The surface this antibody Fv covers is a largely helical face of its target, a bacterial protein with a lysozyme inhibitor LprI-like N-terminal domain. Exposed hydrophobic side chains lie there among polar and charged ones.

Target sequence: MRFPMTASLSRGLSAALLTALAALPLTLHAQAGAACDPASTAAASRNACAVQAFQEADTALNIRYLDVMQQLPQGKRTGLRHDQNGWIKGRTARCKAATRDSETQPEGPRLYHDCLTAATQERMQALERWLQH

Starting binder: VH: EVQLVESGGGLVQPGGSLRLSCAASGFTSKRGMTHWVRQAPGKGLEWVGAIYPGNGNTNYADSVKGRFTISADTSKNTAYLQMNSLRAEDTAVYYCARPDPKNKPLQFAYWGQGTLVTVSS VL: DIQMTQSPSSLSASVGDRVTITCRASQVRQKVLAWYQQKPGKAPKLLIYANYFLQSGVPSRFSGSGSGTDFTLTISSLQPEDFATYYCQQIDVDGNTFGQGTKVEIK

HC and LC mark the binder's heavy and light chains, each numbered sequentially; residues without a prefix belong to the target. At the outset, the heavy chain touches I63 and Q70, while the light chain reaches from Q55 past N62, Y65, L66 and M69 to R81. Each design alters the incumbent, the best so far, and is compared with it. Every structure and outcome here is a computer's forecast, with no laboratory measurement behind it.

## Design 1

Q: How is the thermodynamic favourability of binding affected by LC R29Y/N51S?

A: It is predicted to stay much the same. In CDR-L1, tyrosine removes a positive charge near R81 but only grazes that residue, and LC Q30 loses its hydrogen bond to N62. LC position 51 makes no lasting contact either way. Neither change is kept.

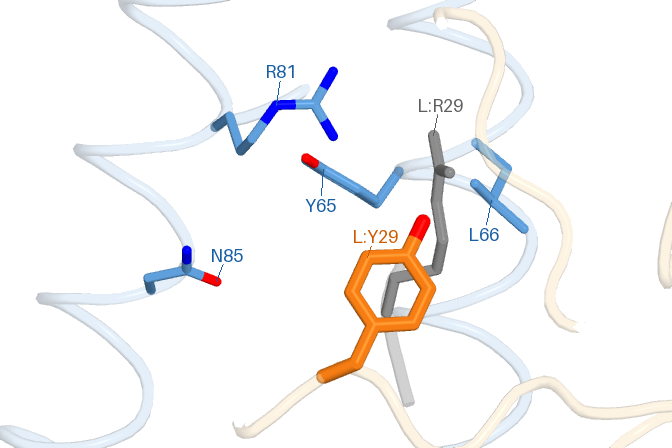
LC R29Y near R81 and N85, with the old side chain gray, the new one orange and target residues blue. Dashes in these pictures mark polar contacts in a single prediction; the discussion ignores those that don't recur across predictions.

## Design 2

Q: Does HC M33I/L106E with LC R29K confer improved recognition of the target?

A: No, predicted recognition worsens. HC M33 had rested on Q70, and HC L106 had brushed L66 and Q70. A charge beside hydrophobic L66 could be costly, but the variant cannot be placed reliably, and no single change can be blamed.

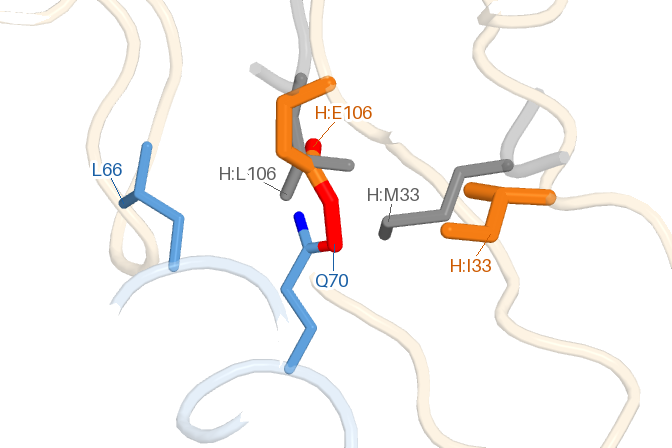
HC L106E and HC M33I beside L66 and Q70.

## Design 3

Q: If we introduced LC R29T, should we expect the binder to improve?

A: No, expect a decline, with the binding geometry left uncertain. Threonine, like tyrosine earlier, removes the like charge near R81, so relieving that repulsion seems insufficient. The contacts do not explain the loss.

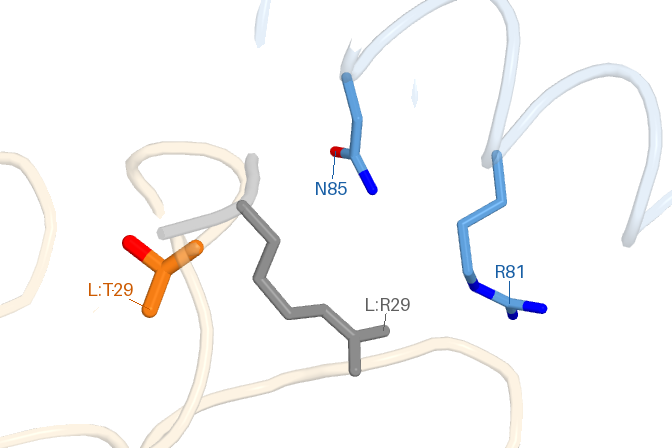
LC R29T near R81 and N85.

## Design 4

Q: What do HC Y52W and LC Y52D/F53Y do to the favourability of binding?

A: It goes down in the model. The three original rings lay against Q70, Q55 and T59, respectively. All are altered at once and no dependable arrangement emerges, so the cause stays open.

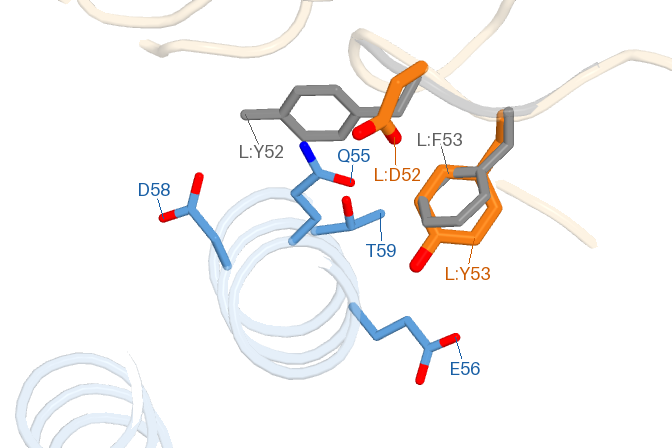
LC F53Y and LC Y52D near Q55, E56, D58 and T59.

## Design 5

Q: Does HC N59K/L106T help the binder recognize its target?

A: No, recognition is predicted to worsen, and the docking is unresolved. HC N59 had lightly touched Q74 and R77. Lysine might repel R77, or threonine might offer L66 less hydrophobic surface than leucine did.

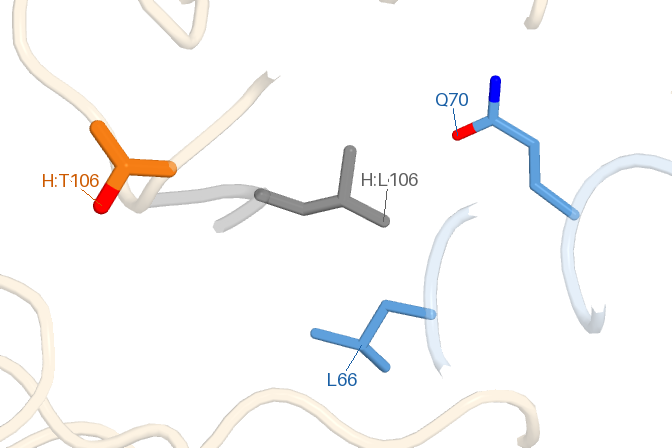
HC L106T beside L66 and Q70.

## Design 6

Q: Should we expect LC D92Y to improve the binder?

A: No, expect no meaningful change. This CDR-L3 aspartate gives up a salt bridge to R81 for a ring that skims L66. The binder shifts and LC Q30 leaves N62, but LC R29 no longer sits close to R81, which may compensate. The incumbent stays.

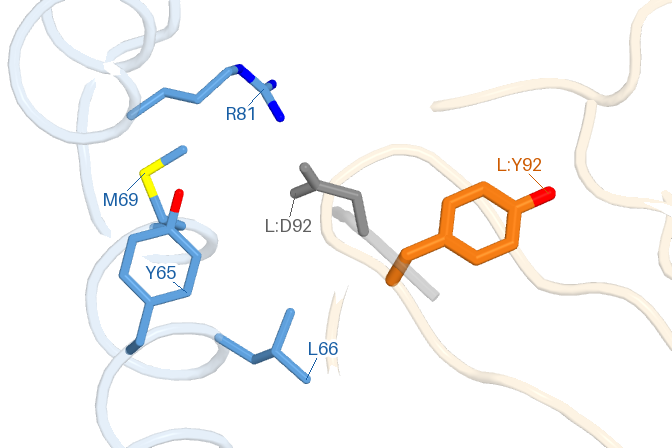
LC D92Y among Y65, L66, M69 and R81.

## Design 7

Q: How does LC N96Y affect the favourability of binding?

A: It is essentially unaffected in the prediction. Asparagine had no stable partner, whereas the longer tyrosine hydrogen-bonds to Q70. However, LC Q30 loses its hold on N62, perhaps cancelling the gain. The change is set aside.

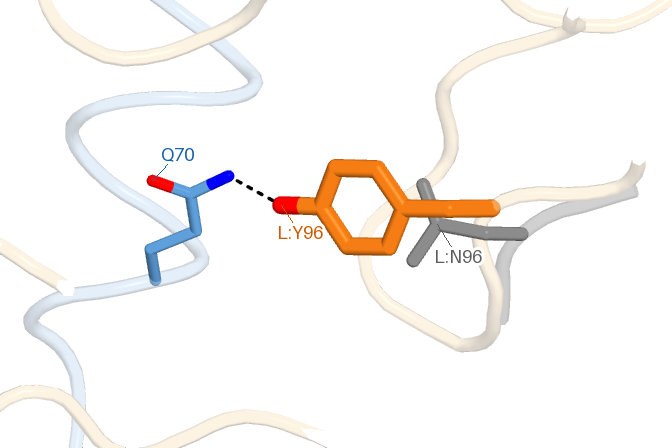
LC N96Y beside Q70.

## Design 8

Q: Does LC V93E confer improved recognition?

A: Yes, predicted recognition improves, making this the incumbent. Valine sat against L66, M69 and Q70. Glutamate packs against Y65 and M69, hydrogen-bonds to Y65 and forms a salt bridge with R81. It probably suits this spot because its methylene groups cover nonpolar surface while its carboxylate finds polar partners.

The binder also resettles. HC Y52 and the LC D92 backbone gain hydrogen bonds to Q70, and HC L106 meets D67, while LC Y52 leaves Q55.

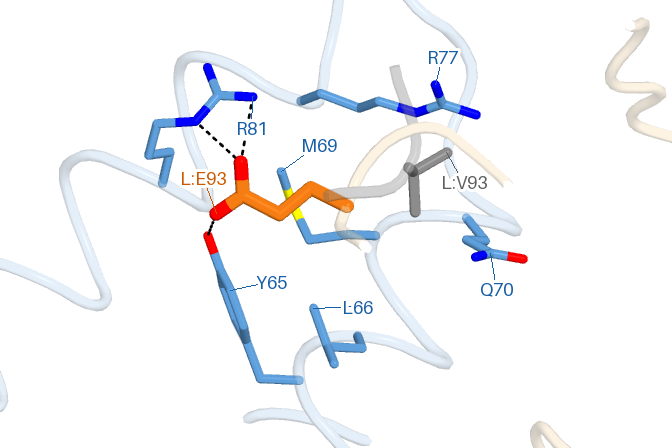
LC V93E among Y65, L66, M69, Q70, R77 and R81.

## Design 9

Q: If we introduced LC Y52F, should we expect an improvement?

A: No, expect much the same binder. Neither ring holds a steady contact from this CDR-L2 position, so the hydroxyl appears dispensable. Elsewhere, HC Y52 loses its hydrogen bond to Q70. The incumbent remains.

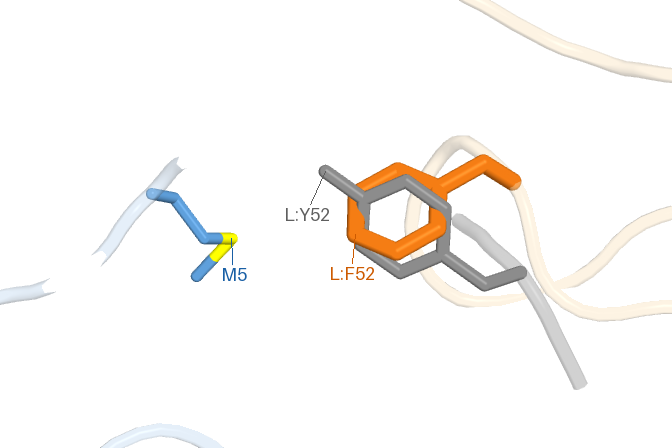
LC Y52F with target residue M5.

## Design 10

Q: How is the favourability of binding affected by HC Y52R with LC Y52F/F53Y?

A: It is predicted to go up, and all three changes are carried forward. In CDR-H2, arginine trades tyrosine's contacts with Q70 for a salt bridge to D67, while still lying against Q71. LC F52 now packs against E56, and LC position 53 moves from grazing T59 to grazing E56.

As the binder shifts, HC N57 bonds to the Q70 backbone and LC Q30 to Q84, though LC V32 leaves L66. The new charge pair is a plausible contributor, but this design does not isolate it.

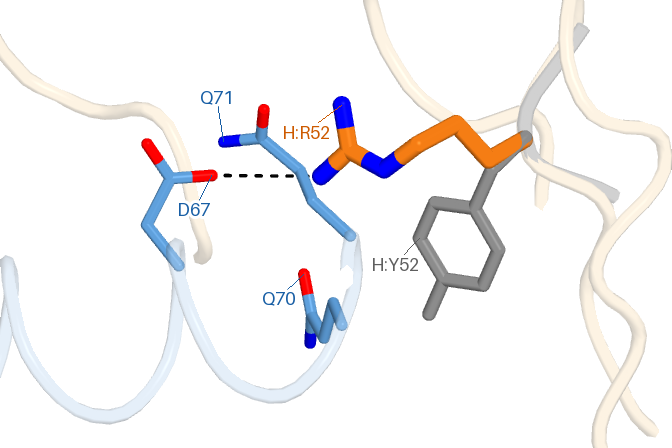
HC Y52R beside D67, Q70 and Q71.

## Design 11

Q: Does LC N51Y improve recognition of the target?

A: No; modelled recognition is about level. Asparagine's hydrogen bond to T59 gives way to ring packing against the same residue, with some repositioning. The exchange looks even, and asparagine stays.

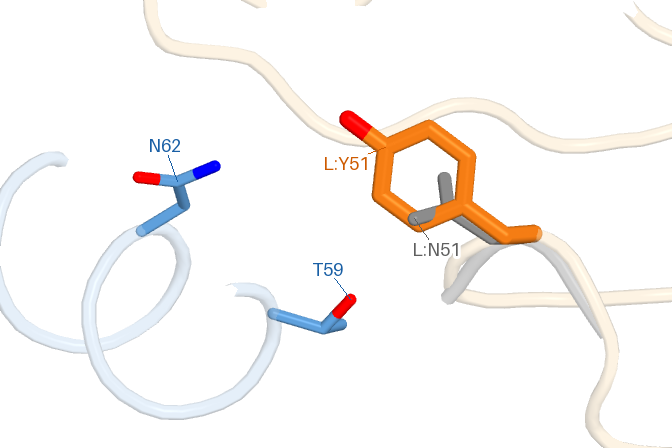
LC N51Y near T59 and N62.

## Design 12

Q: Would we expect HC T58F to make a better binder?

A: Yes, improvement is expected, and this becomes the incumbent. Threonine had no regular contact, but phenylalanine extends CDR-H2 onto R77. Aromatic rings pair well with arginine's flat, charged end, which may help here. The binder also moves, bringing HC P105 against D67.

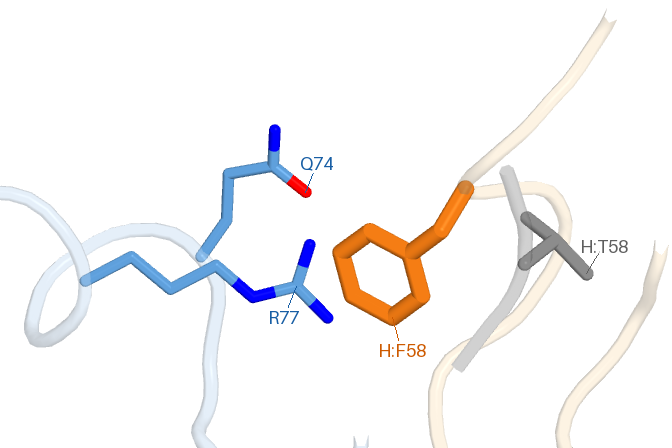
HC T58F beside Q74 and R77.

## Design 13

Q: What happens to the favourability of binding with HC R52D and LC I91E/E93V?

A: It falls sharply in the prediction. HC R52 had bonded to the Q70 backbone and packed against Q70 and Q71; aspartate scarcely reaches Q70. LC V93 retains M69 but loses glutamate's links to Y65 and R81. LC E91 puts a charge by L66, where isoleucine had made light contact. The binder shifts, and any of these changes could contribute.

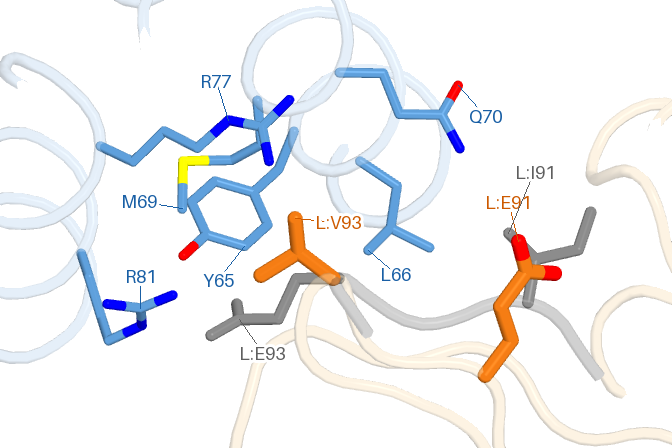
LC E93V and LC I91E near Y65, L66, M69, Q70 and R81.

## Design 14

Q: Does HC L106R with LC V32F confer improved recognition?

A: No, predicted recognition is far worse. The CDR-H3 leucine covered I63 and L66, whereas arginine only brushes Q70. At LC position 32, phenylalanine adds N62 and L66 to valine's contact with I63, yet the binder moves and heavy-chain contacts with D67 and Q71 disappear. Lost hydrophobic cover, crowding by the ring, or both may be responsible.

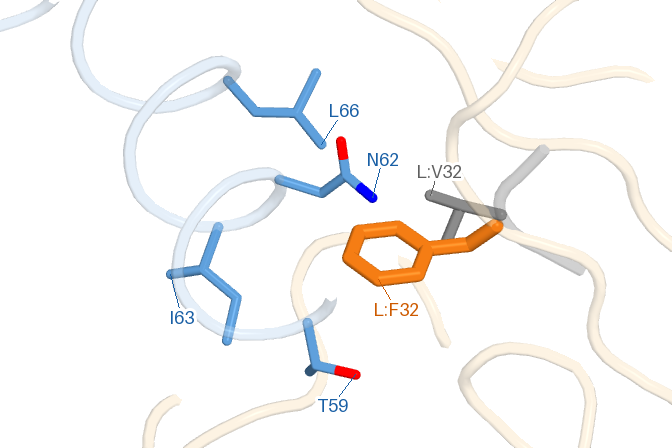
LC V32F near T59, N62, I63 and L66.

## Design 15

Q: If we introduced HC P105I with LC F52L, should we expect the binder to improve?

A: No, expect a steep decline. Proline sat against I63 and D67, and phenylalanine against Q55 and E56. Neither replacement keeps a contact, and HC N55 loses its bond to the Q71 backbone as the binder shifts. Both remain hydrophobic, which suggests that shape matters, perhaps including proline's restraint on the loop.

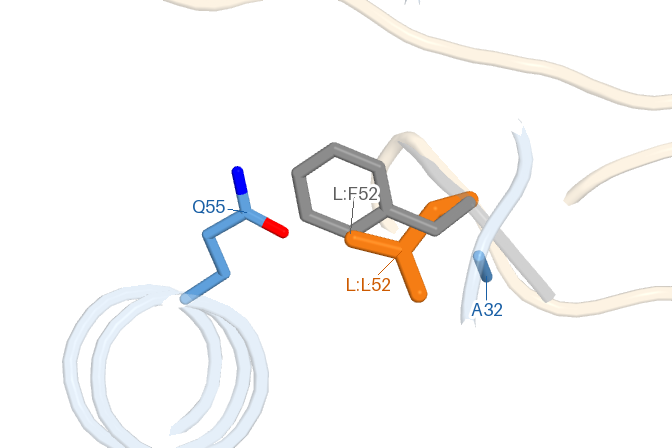
LC F52L with A32 and Q55.

## Design 16

Q: How does HC R52K affect the thermodynamic favourability of binding?

A: The computed favourability goes down. Lysine keeps the charge but hardly touches Q70, losing the backbone hydrogen bond and the packing against Q70 and Q71. This lone change suggests that arginine's broad, hydrogen-bonding guanidinium group supplies more than charge.

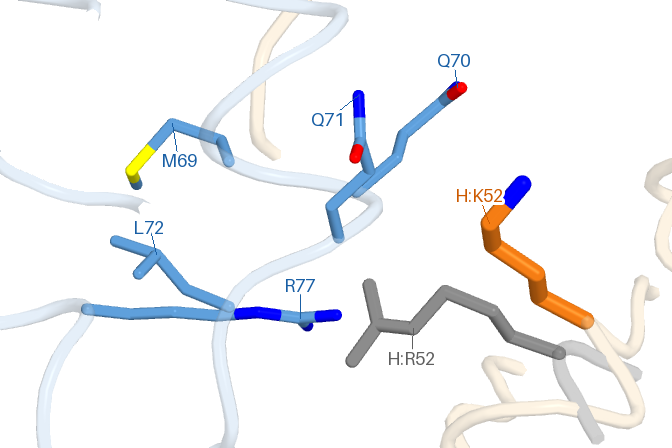
HC R52K near Q70, Q71 and L72.

## Design 17

Q: Does LC Q30N/N96W confer improved recognition of the target?

A: Yes, recognition is predicted to improve, and both changes are kept. The shorter LC N30 still lies against Y65 and adds a hydrogen bond to N85. LC W96 lays its broad ring against Q70, where asparagine had no steady contact. LC R29 reaches I88, and LC A50 replaces LC V32 against I63. The credit cannot be divided between the two changes.

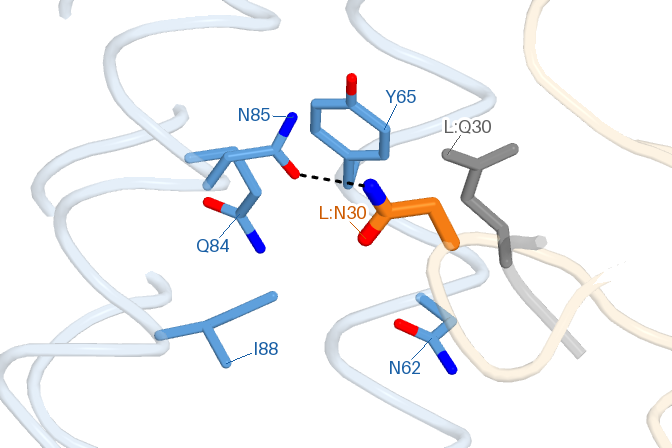
LC Q30N near N62, Y65, Q84, N85 and I88.

## What this target wants

The best design overall carries HC Y52R/T58F and LC Q30N/Y52F/F53Y/V93E/N96W. It is predicted to bind far better than the starting antibody, with a confidently modelled interface.

Final binder: VH: EVQLVESGGGLVQPGGSLRLSCAASGFTSKRGMTHWVRQAPGKGLEWVGAIRPGNGNFNYADSVKGRFTISADTSKNTAYLQMNSLRAEDTAVYYCARPDPKNKPLQFAYWGQGTLVTVSS VL: DIQMTQSPSSLSASVGDRVTITCRASQVRNKVLAWYQQKPGKAPKLLIYANFYLQSGVPSRFSGSGSGTDFTLTISSLQPEDFATYYCQQIDEDGWTFGQGTKVEIK

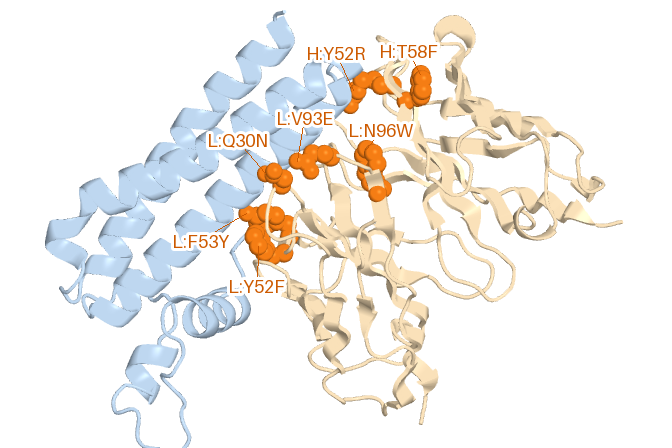
The final complex, with the target pale blue, the binder pale orange and the changed side chains as orange spheres.

The predictions favor glutamate at LC 93, beside Y65, M69 and R81, and arginine at HC 52, pairing with D67 and bonding to the Q70 backbone. Single changes support both. They also favor phenylalanine at HC 58, although its contact with R77 is not a steady feature of the final model.

With less certainty, they favor nonpolar cover for I63 and L66 from HC P105 and HC L106, a small amide at LC 30 for N85, and aromatic rings at LC 96 for Q70 and LC 52 near T59. HC N55, N57 and N59 supply hydrogen bonds around Q70 to L72.

They discourage lysine at HC 52 and threonine at LC 29. Polar or charged residues at HC 106, aspartate at HC 52, a bulky ring at LC 32 and replacing HC P105 also look risky, though these appear only in combinations.